The target is a sensor histidine kinase from Brevibacillus.

Target sequence: MHNAACLLGKLNQANERKIELKIDPDSNFRDIPAAIDRAQLIVILGNLLDNAMDAVLSPGAFAQEVTIFLLDMDEVLLIEVEDRGPGISRENAERVFELGFSTKAKPNHGYGLHLVQQAVAELHGNITHTGNPSGGTIFTVTLPKRSSHVADMKEREQR

Starting binder: RRRRRRDIEKLIFFIKLFLPILFPDEELAEEVFETILEELETFGDDVDADDVISAAESVVARFQ

The two are predicted to dock like this:
């Protein structure tokens, strides 16, 4: 209920808000290694989707479109979320991950990208963002498929 | 019309990609997906995005 409802709820929100959700047809997430915590994947995907949906409904958005690309590479799981929102100014580029940062003056805004950064860090991954050539923003997350054993490494060293 | 069919197919593909995240057991994830497809057949040729999402939410909830 909890985790499943979160992701499927995002699909419902996009549909209700008339946002075109697109998925790159080359996407492949079939063989997610057990080492990658699925709860953290849900946090990453859910909050990146929230951010993208908010962006495309903002003033100055180029289109109400969000595109997801998921790729299972040999050593890395890649997640890209593109939006056609207004983009991120150079002034705000380093602040988008700060707890409580939001260009919208609403309670409870500004936590999502911080939560993504924390989840990515726990999976020993990387998150970046760049301008979308078509207008908007692209967030890119890379997760190593073998770094999830940090806790196991600590336990083995202690024994 | 053509755009609508393409949008529905993309949404079903999106749900298929999410199921392994929600259900790590591959056999269970496949059963959930097949059940979603079976429910969508009851809507006939006039399936829309609301129908797809509603069916997905309903079926996923039953398996969790």

Every structure and binding outcome here comes from computation, not experiment.

## Design 1

Problem: How does I21S/E26Q affect the starting binder?

Solution: It is predicted to weaken binding, so the start remains the incumbent. Binder I21, on helix 1, lies against target F29, I32 and I42, while binder E26 pairs with target R30. The variant cannot be placed reliably, but losing either hydrophobic bulk or the salt bridge could be costly.

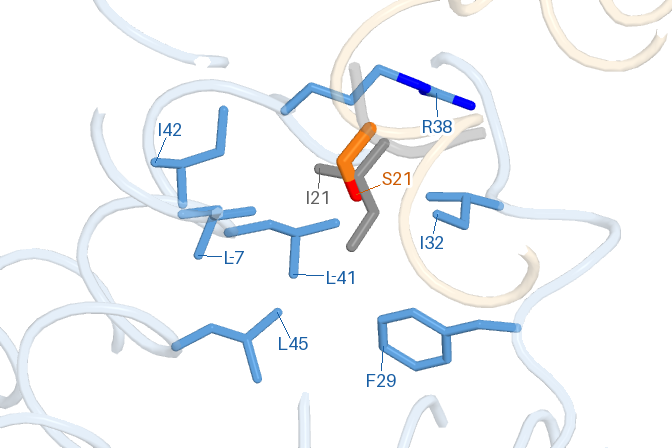
I21S overlaid on the earlier pose near target F29, I32 and I42, with the old side chain gray, the new orange and target residues blue. Each close-up shows one of several predicted models, with close polar atoms joined by dashes; the text goes by what most predictions agree on, which may be fewer bonds.

## Design 2

Problem: What does F14V/P20K do in helix 1?

Solution: The calculation strongly favors it, making it the incumbent. Binder V14 keeps target L11 and I23, trading I68 for K22. Where proline only grazed the surface, binder K20 meets target F29 and hydrogen-bonds with target R38 and the R30 backbone. Removing proline may also steady the helix, though neither edit is tested alone.

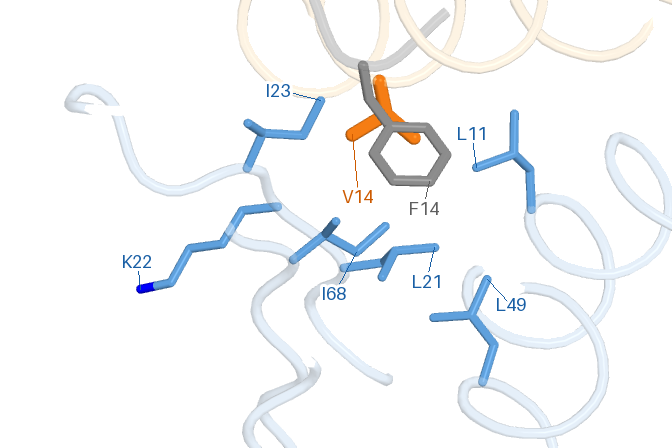
F14V beside target L11, K22, I23 and I68.

## Design 3

Problem: How does F18L/D50I fare?

Solution: Predicted binding weakens sharply, and the incumbent stays. Binder F18 sits among hydrophobic target L7, L11, L45, L49 and I68, and binder D50 hydrogen-bonds to target N15. No dependable pose emerges; leucine may underfill the pocket, and isoleucine's side chain cannot hydrogen-bond.

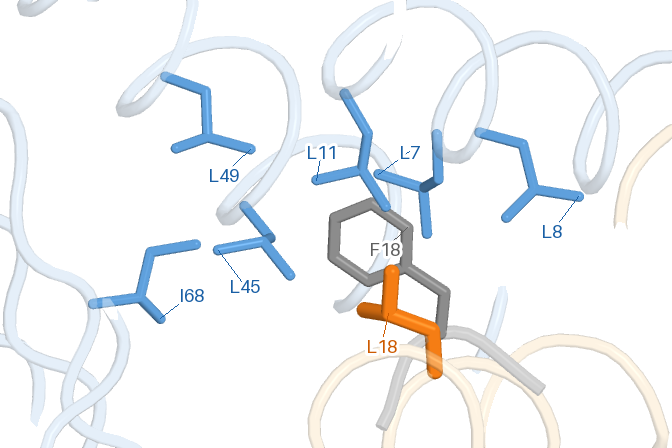
F18L among target L7, L45, L49 and I68.

## Design 4

Problem: What follows from F18W/E26N?

Solution: The pair is heavily disfavored by the calculation and dropped. Binder E26 has no stable contact in the incumbent, so suspicion falls on tryptophan, perhaps too large for the pocket around target L7 and L45. Its placement is uncertain.

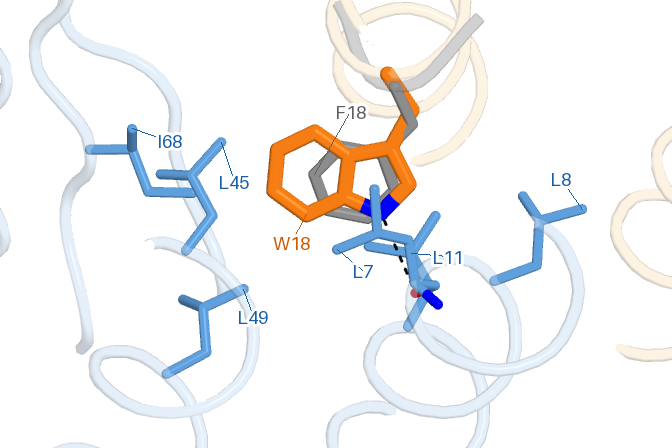
F18W among target L7, L45 and I68.

## Design 5

Problem: Does F13E/E57F change the prediction?

Solution: It is predicted to boost binding and becomes the incumbent. Binder E13 largely gives up phenylalanine's contacts with target I23 and F29. On helix 3, F57 rests on target L8, as glutamate did, and binder A56 joins it. Better nonpolar cover for that leucine may outweigh the loss.

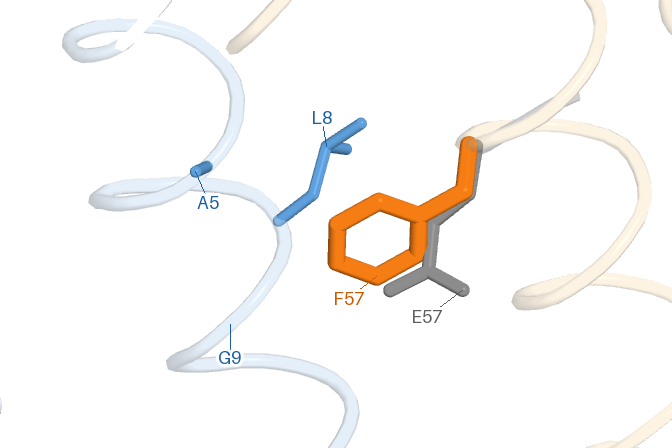
E57F beside target A5, L8 and G9.

## Design 6

Problem: What is the effect of L17F/K20R?

Solution: Predicted binding is about the same, so neither edit is kept. Binder F17 adds target L70, and binder R20 hydrogen-bonds to the target F29 backbone. Binder V14 and F18 lose some packing, possibly cancelling those gains.

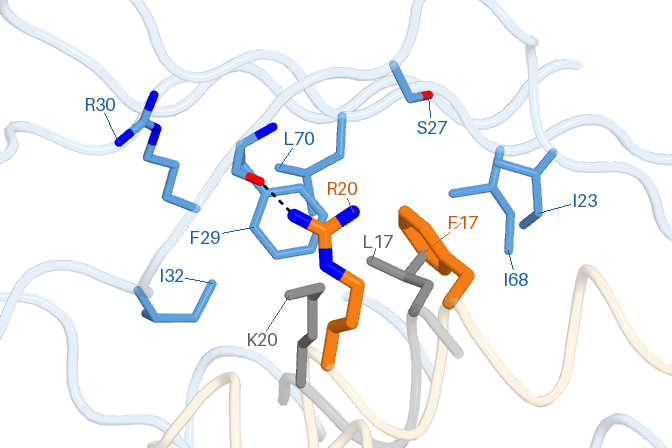
L17F/K20R near target I23, F29 and L70.

## Design 7

Problem: How does the binder respond to L11A/D50S?

Solution: The calculation favors this design, which becomes the incumbent. Binder A11 nearly withdraws from target L11, while binder S50 preserves the hydrogen bond to target N15 without a charge. Contacts gained elsewhere may contribute: binder K10 reaches target E20, and binder L17 reaches target L70.

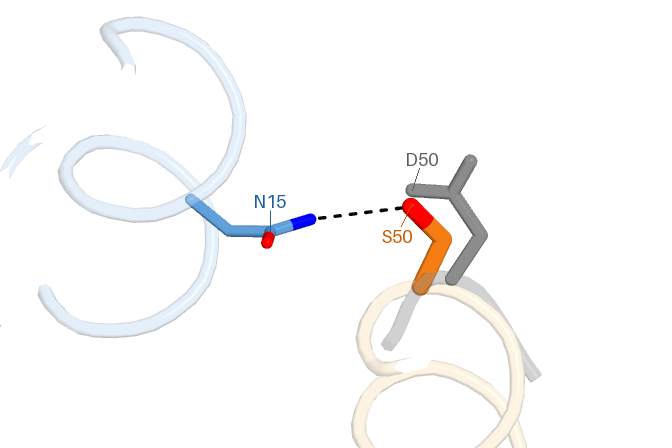
D50S beside target N15.

## Design 8

Problem: What comes of E27D/D46E?

Solution: The calculation is essentially indifferent, and the incumbent stands. Both edits, in helix 2 and a loop respectively, conserve negative charge at positions lacking any lasting target contact.

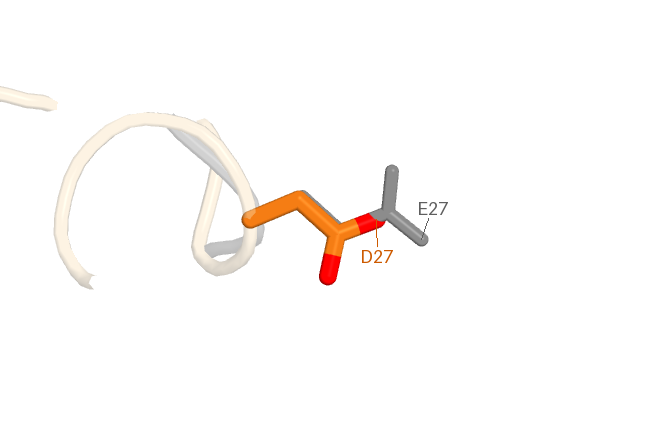
E27D, with no target residue close enough to draw.

## Design 9

Problem: Where does P24T/E26R leave the binder?

Solution: Predicted binding hardly moves, and the pair is set aside. Binder T24 touches target R38 as proline did. Binder R26 replaces a like-charge encounter with a salt bridge to target D31, but exposed charge pairs often contribute little, and binder L17 loses target L70.

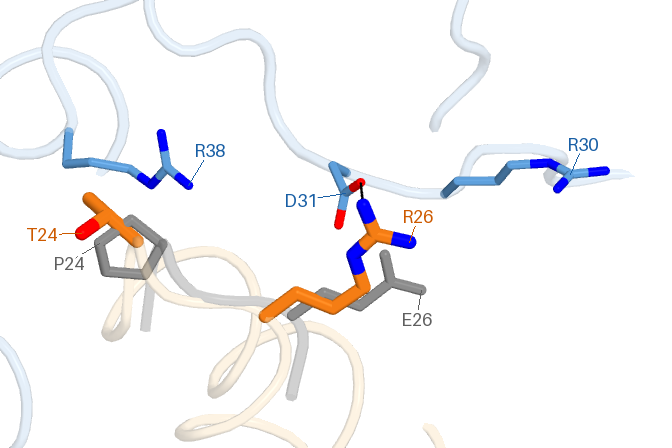
P24T/E26R near target R30, D31 and R38.

## Design 10

Problem: What happens with A11V/I21A?

Solution: It is predicted to diminish binding greatly and is discarded. Binder I21 nestles among target L7, I32, L41 and I42, a hydrophobic patch that alanine probably cannot fill. The variant has no trustworthy pose, and binder V11 may share the blame.

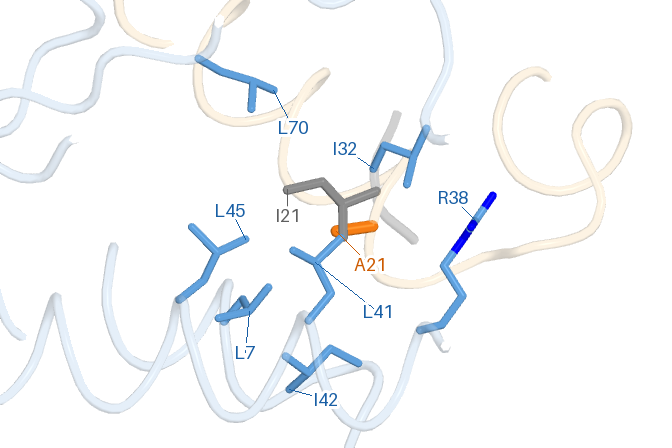
I21A among target L7, I32, L41 and I42.

## Design 11

Problem: How does I53A/V60I play out on helix 3?

Solution: The calculation strongly disfavors it, leaving the incumbent in place. Binder I53 spans target L11, N12 and N15; alanine retains only the leucine, and binder S50 loses its hydrogen bond. Binder I60 adds target A4, but the new contacts apparently cannot compensate.

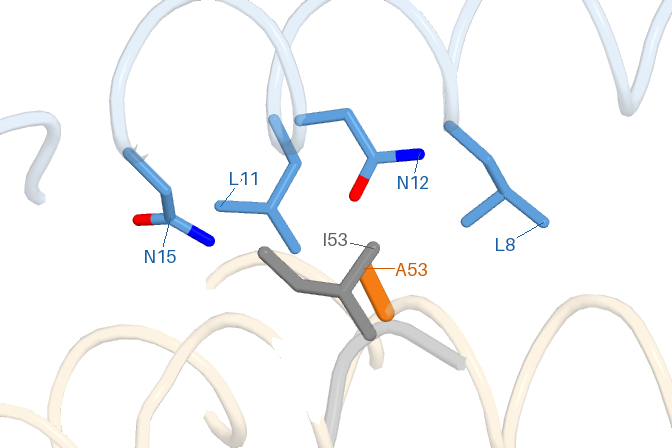
I53A beside target L11, N12 and N15.

## Design 12

Problem: What does the calculation make of F18Q/K20R?

Solution: Binding is predicted to weaken greatly, so both edits are dropped. No reliable pose is found. Since K20R is tolerated in design 6, the likelier cause is polar glutamine replacing the ring against target L7, L45 and I68.

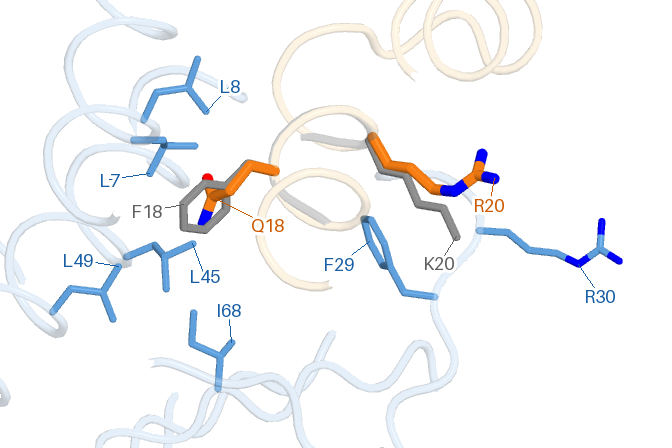
F18Q/K20R overlaid on the earlier pose near target L7, F29, L45 and I68.

## Design 13

Problem: How does E13R/F18L compare with the incumbent?

Solution: It is strongly disfavored by the calculation and is not kept. Binder E13 only brushes target I23, whereas F18L again accompanies an uncertain pose. This suggests the pocket needs more than a generic hydrophobic residue, although arginine's effect is not isolated.

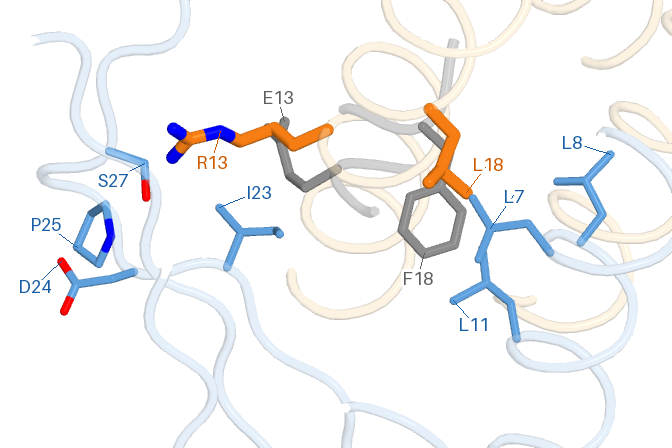
E13R/F18L near target L7, L11 and I23.

## Design 14

Problem: What results from R1D/K10R?

Solution: The pair is predicted to strengthen binding and becomes the incumbent. Binder R10 keeps the salt bridge to target E20 and also lies along target K22, perhaps through arginine's longer reach. Binder position 1 makes no sustained contact either way, so K10R is the likelier contributor.

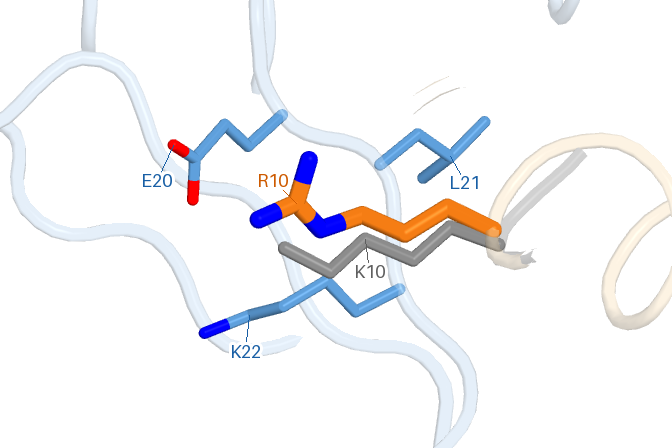
K10R beside target E20, L21 and K22.

## Design 15

Problem: Does K16E/E26P shift the balance?

Solution: Predicted binding stays roughly level, and the incumbent remains. Binder E16 picks up target F29, and proline removes a negative charge near target D31. As in design 9, relieving that repulsion seems to matter little.

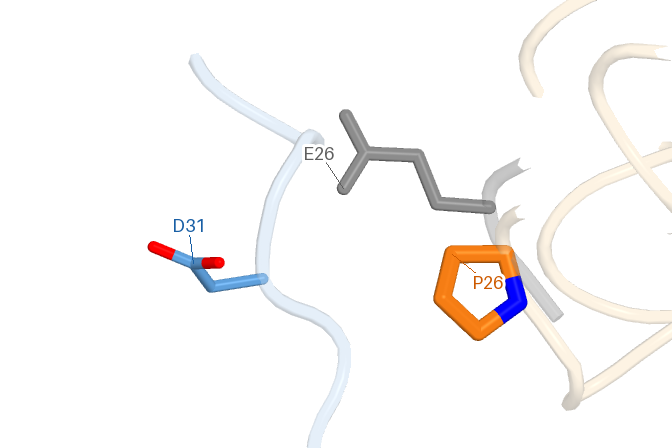
E26P near target D31.

## Design 16

Problem: What does S50L/Q64Y bring?

Solution: It is predicted to diminish binding and is rejected. Binder L50 forfeits serine's hydrogen bond to target N15, a plausible cost. At the binder's end, Y64 settles against target M1, with an effect that cannot be separated.

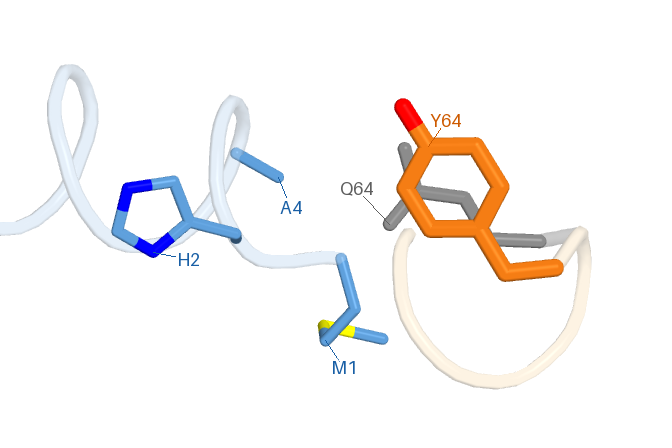
Q64Y near target M1, H2 and A4.

## Design 17

Problem: How does R10L/F18Y turn out?

Solution: Predicted binding falls steeply, so the incumbent holds. Binder L10 loses the salt bridge to target E20, though binder R6 forms one instead. Binder Y18 contacts target L7 and L8 but leaves L45 and I68, perhaps because its hydroxyl resists burial. Binder L17 and I21 also shed contacts.

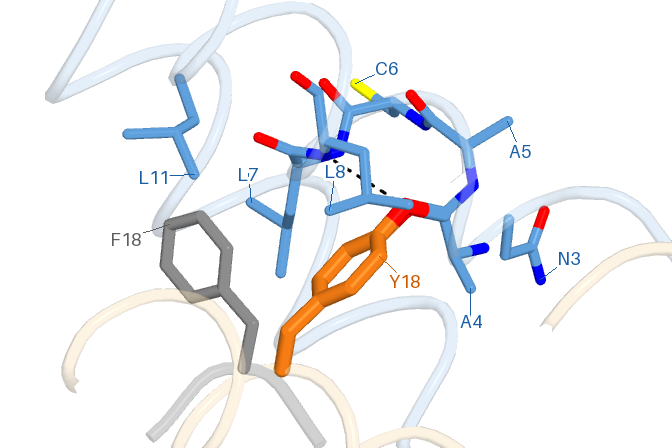
F18Y near target L7, L8 and L11.

## Design 18

Problem: What changes with E13Y/Q64F?

Solution: The calculation disfavors it by a wide margin, and it is dropped. Binder Y13 lies on target I23 and F29, and binder F64 on target M1 and A4. Binder K20 loses its hydrogen bond to the target F29 backbone, but the contacts do not readily explain so large a decline.

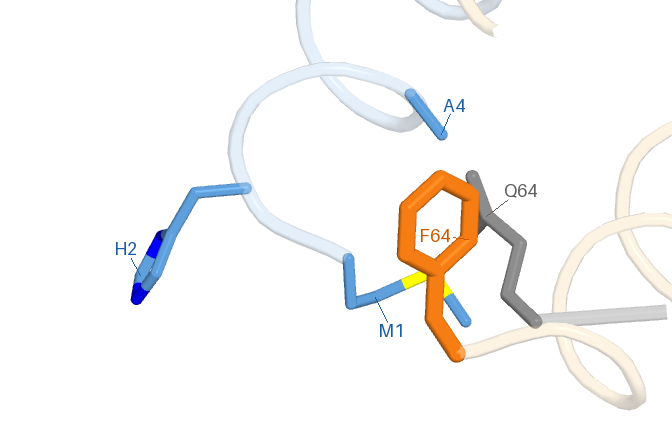
Q64F near target M1, H2 and A4.

## Design 19

Problem: How does R10H/L17F perform?

Solution: Predicted binding is essentially unchanged, and the incumbent is retained. Binder H10 hydrogen-bonds to target E20 while binder R6 takes over the salt bridge. Binder F17 adds target I68, again suggesting room for a ring without clear benefit.

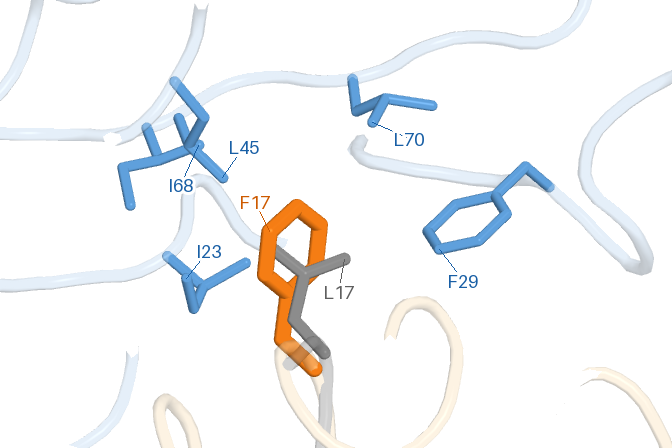
L17F among target I23, F29, I68 and L70.

## What the predictions favor

Design 14 is the overall best, strongly favored by the calculation over the start and confidently modelled. It carries R1D/K10R/L11A/F13E/F14V/P20K/D50S/E57F.

Final binder: DRRRRRDIERAIEVIKLFLKILFPDEELAEEVFETILEELETFGDDVDASDVISAAFSVVARFQ

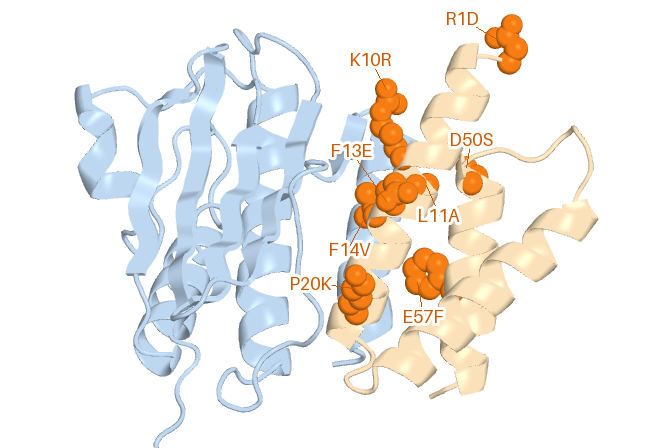
The final complex, with the target pale blue, the binder pale orange and side chains that differ from the start as orange spheres.

Because edits come in pairs, preferences at single positions are inferences. On binder helix 1, the predictions favor a closely fitted hydrophobic face: F18 against target L7, L45 and I68, and binder I21 against target L7, L41 and I42. Beside them, the binder is suited by valine at 14 and leucine or phenylalanine at 17. Long basic side chains suit the edges, with binder R10 at target E20 and binder K20 at the target F29 backbone.

On helix 3, they favor nonpolar F57 and V60 over target L8, a bulky binder I53 against target L11, and a small hydrogen-bonding binder S50 beside target N15. Charge at binder position 26 appears to matter little.

The predictions argue against replacing binder F18, even with another aromatic, shrinking I21 or I53, making position 50 hydrophobic, or adding a ring at position 64.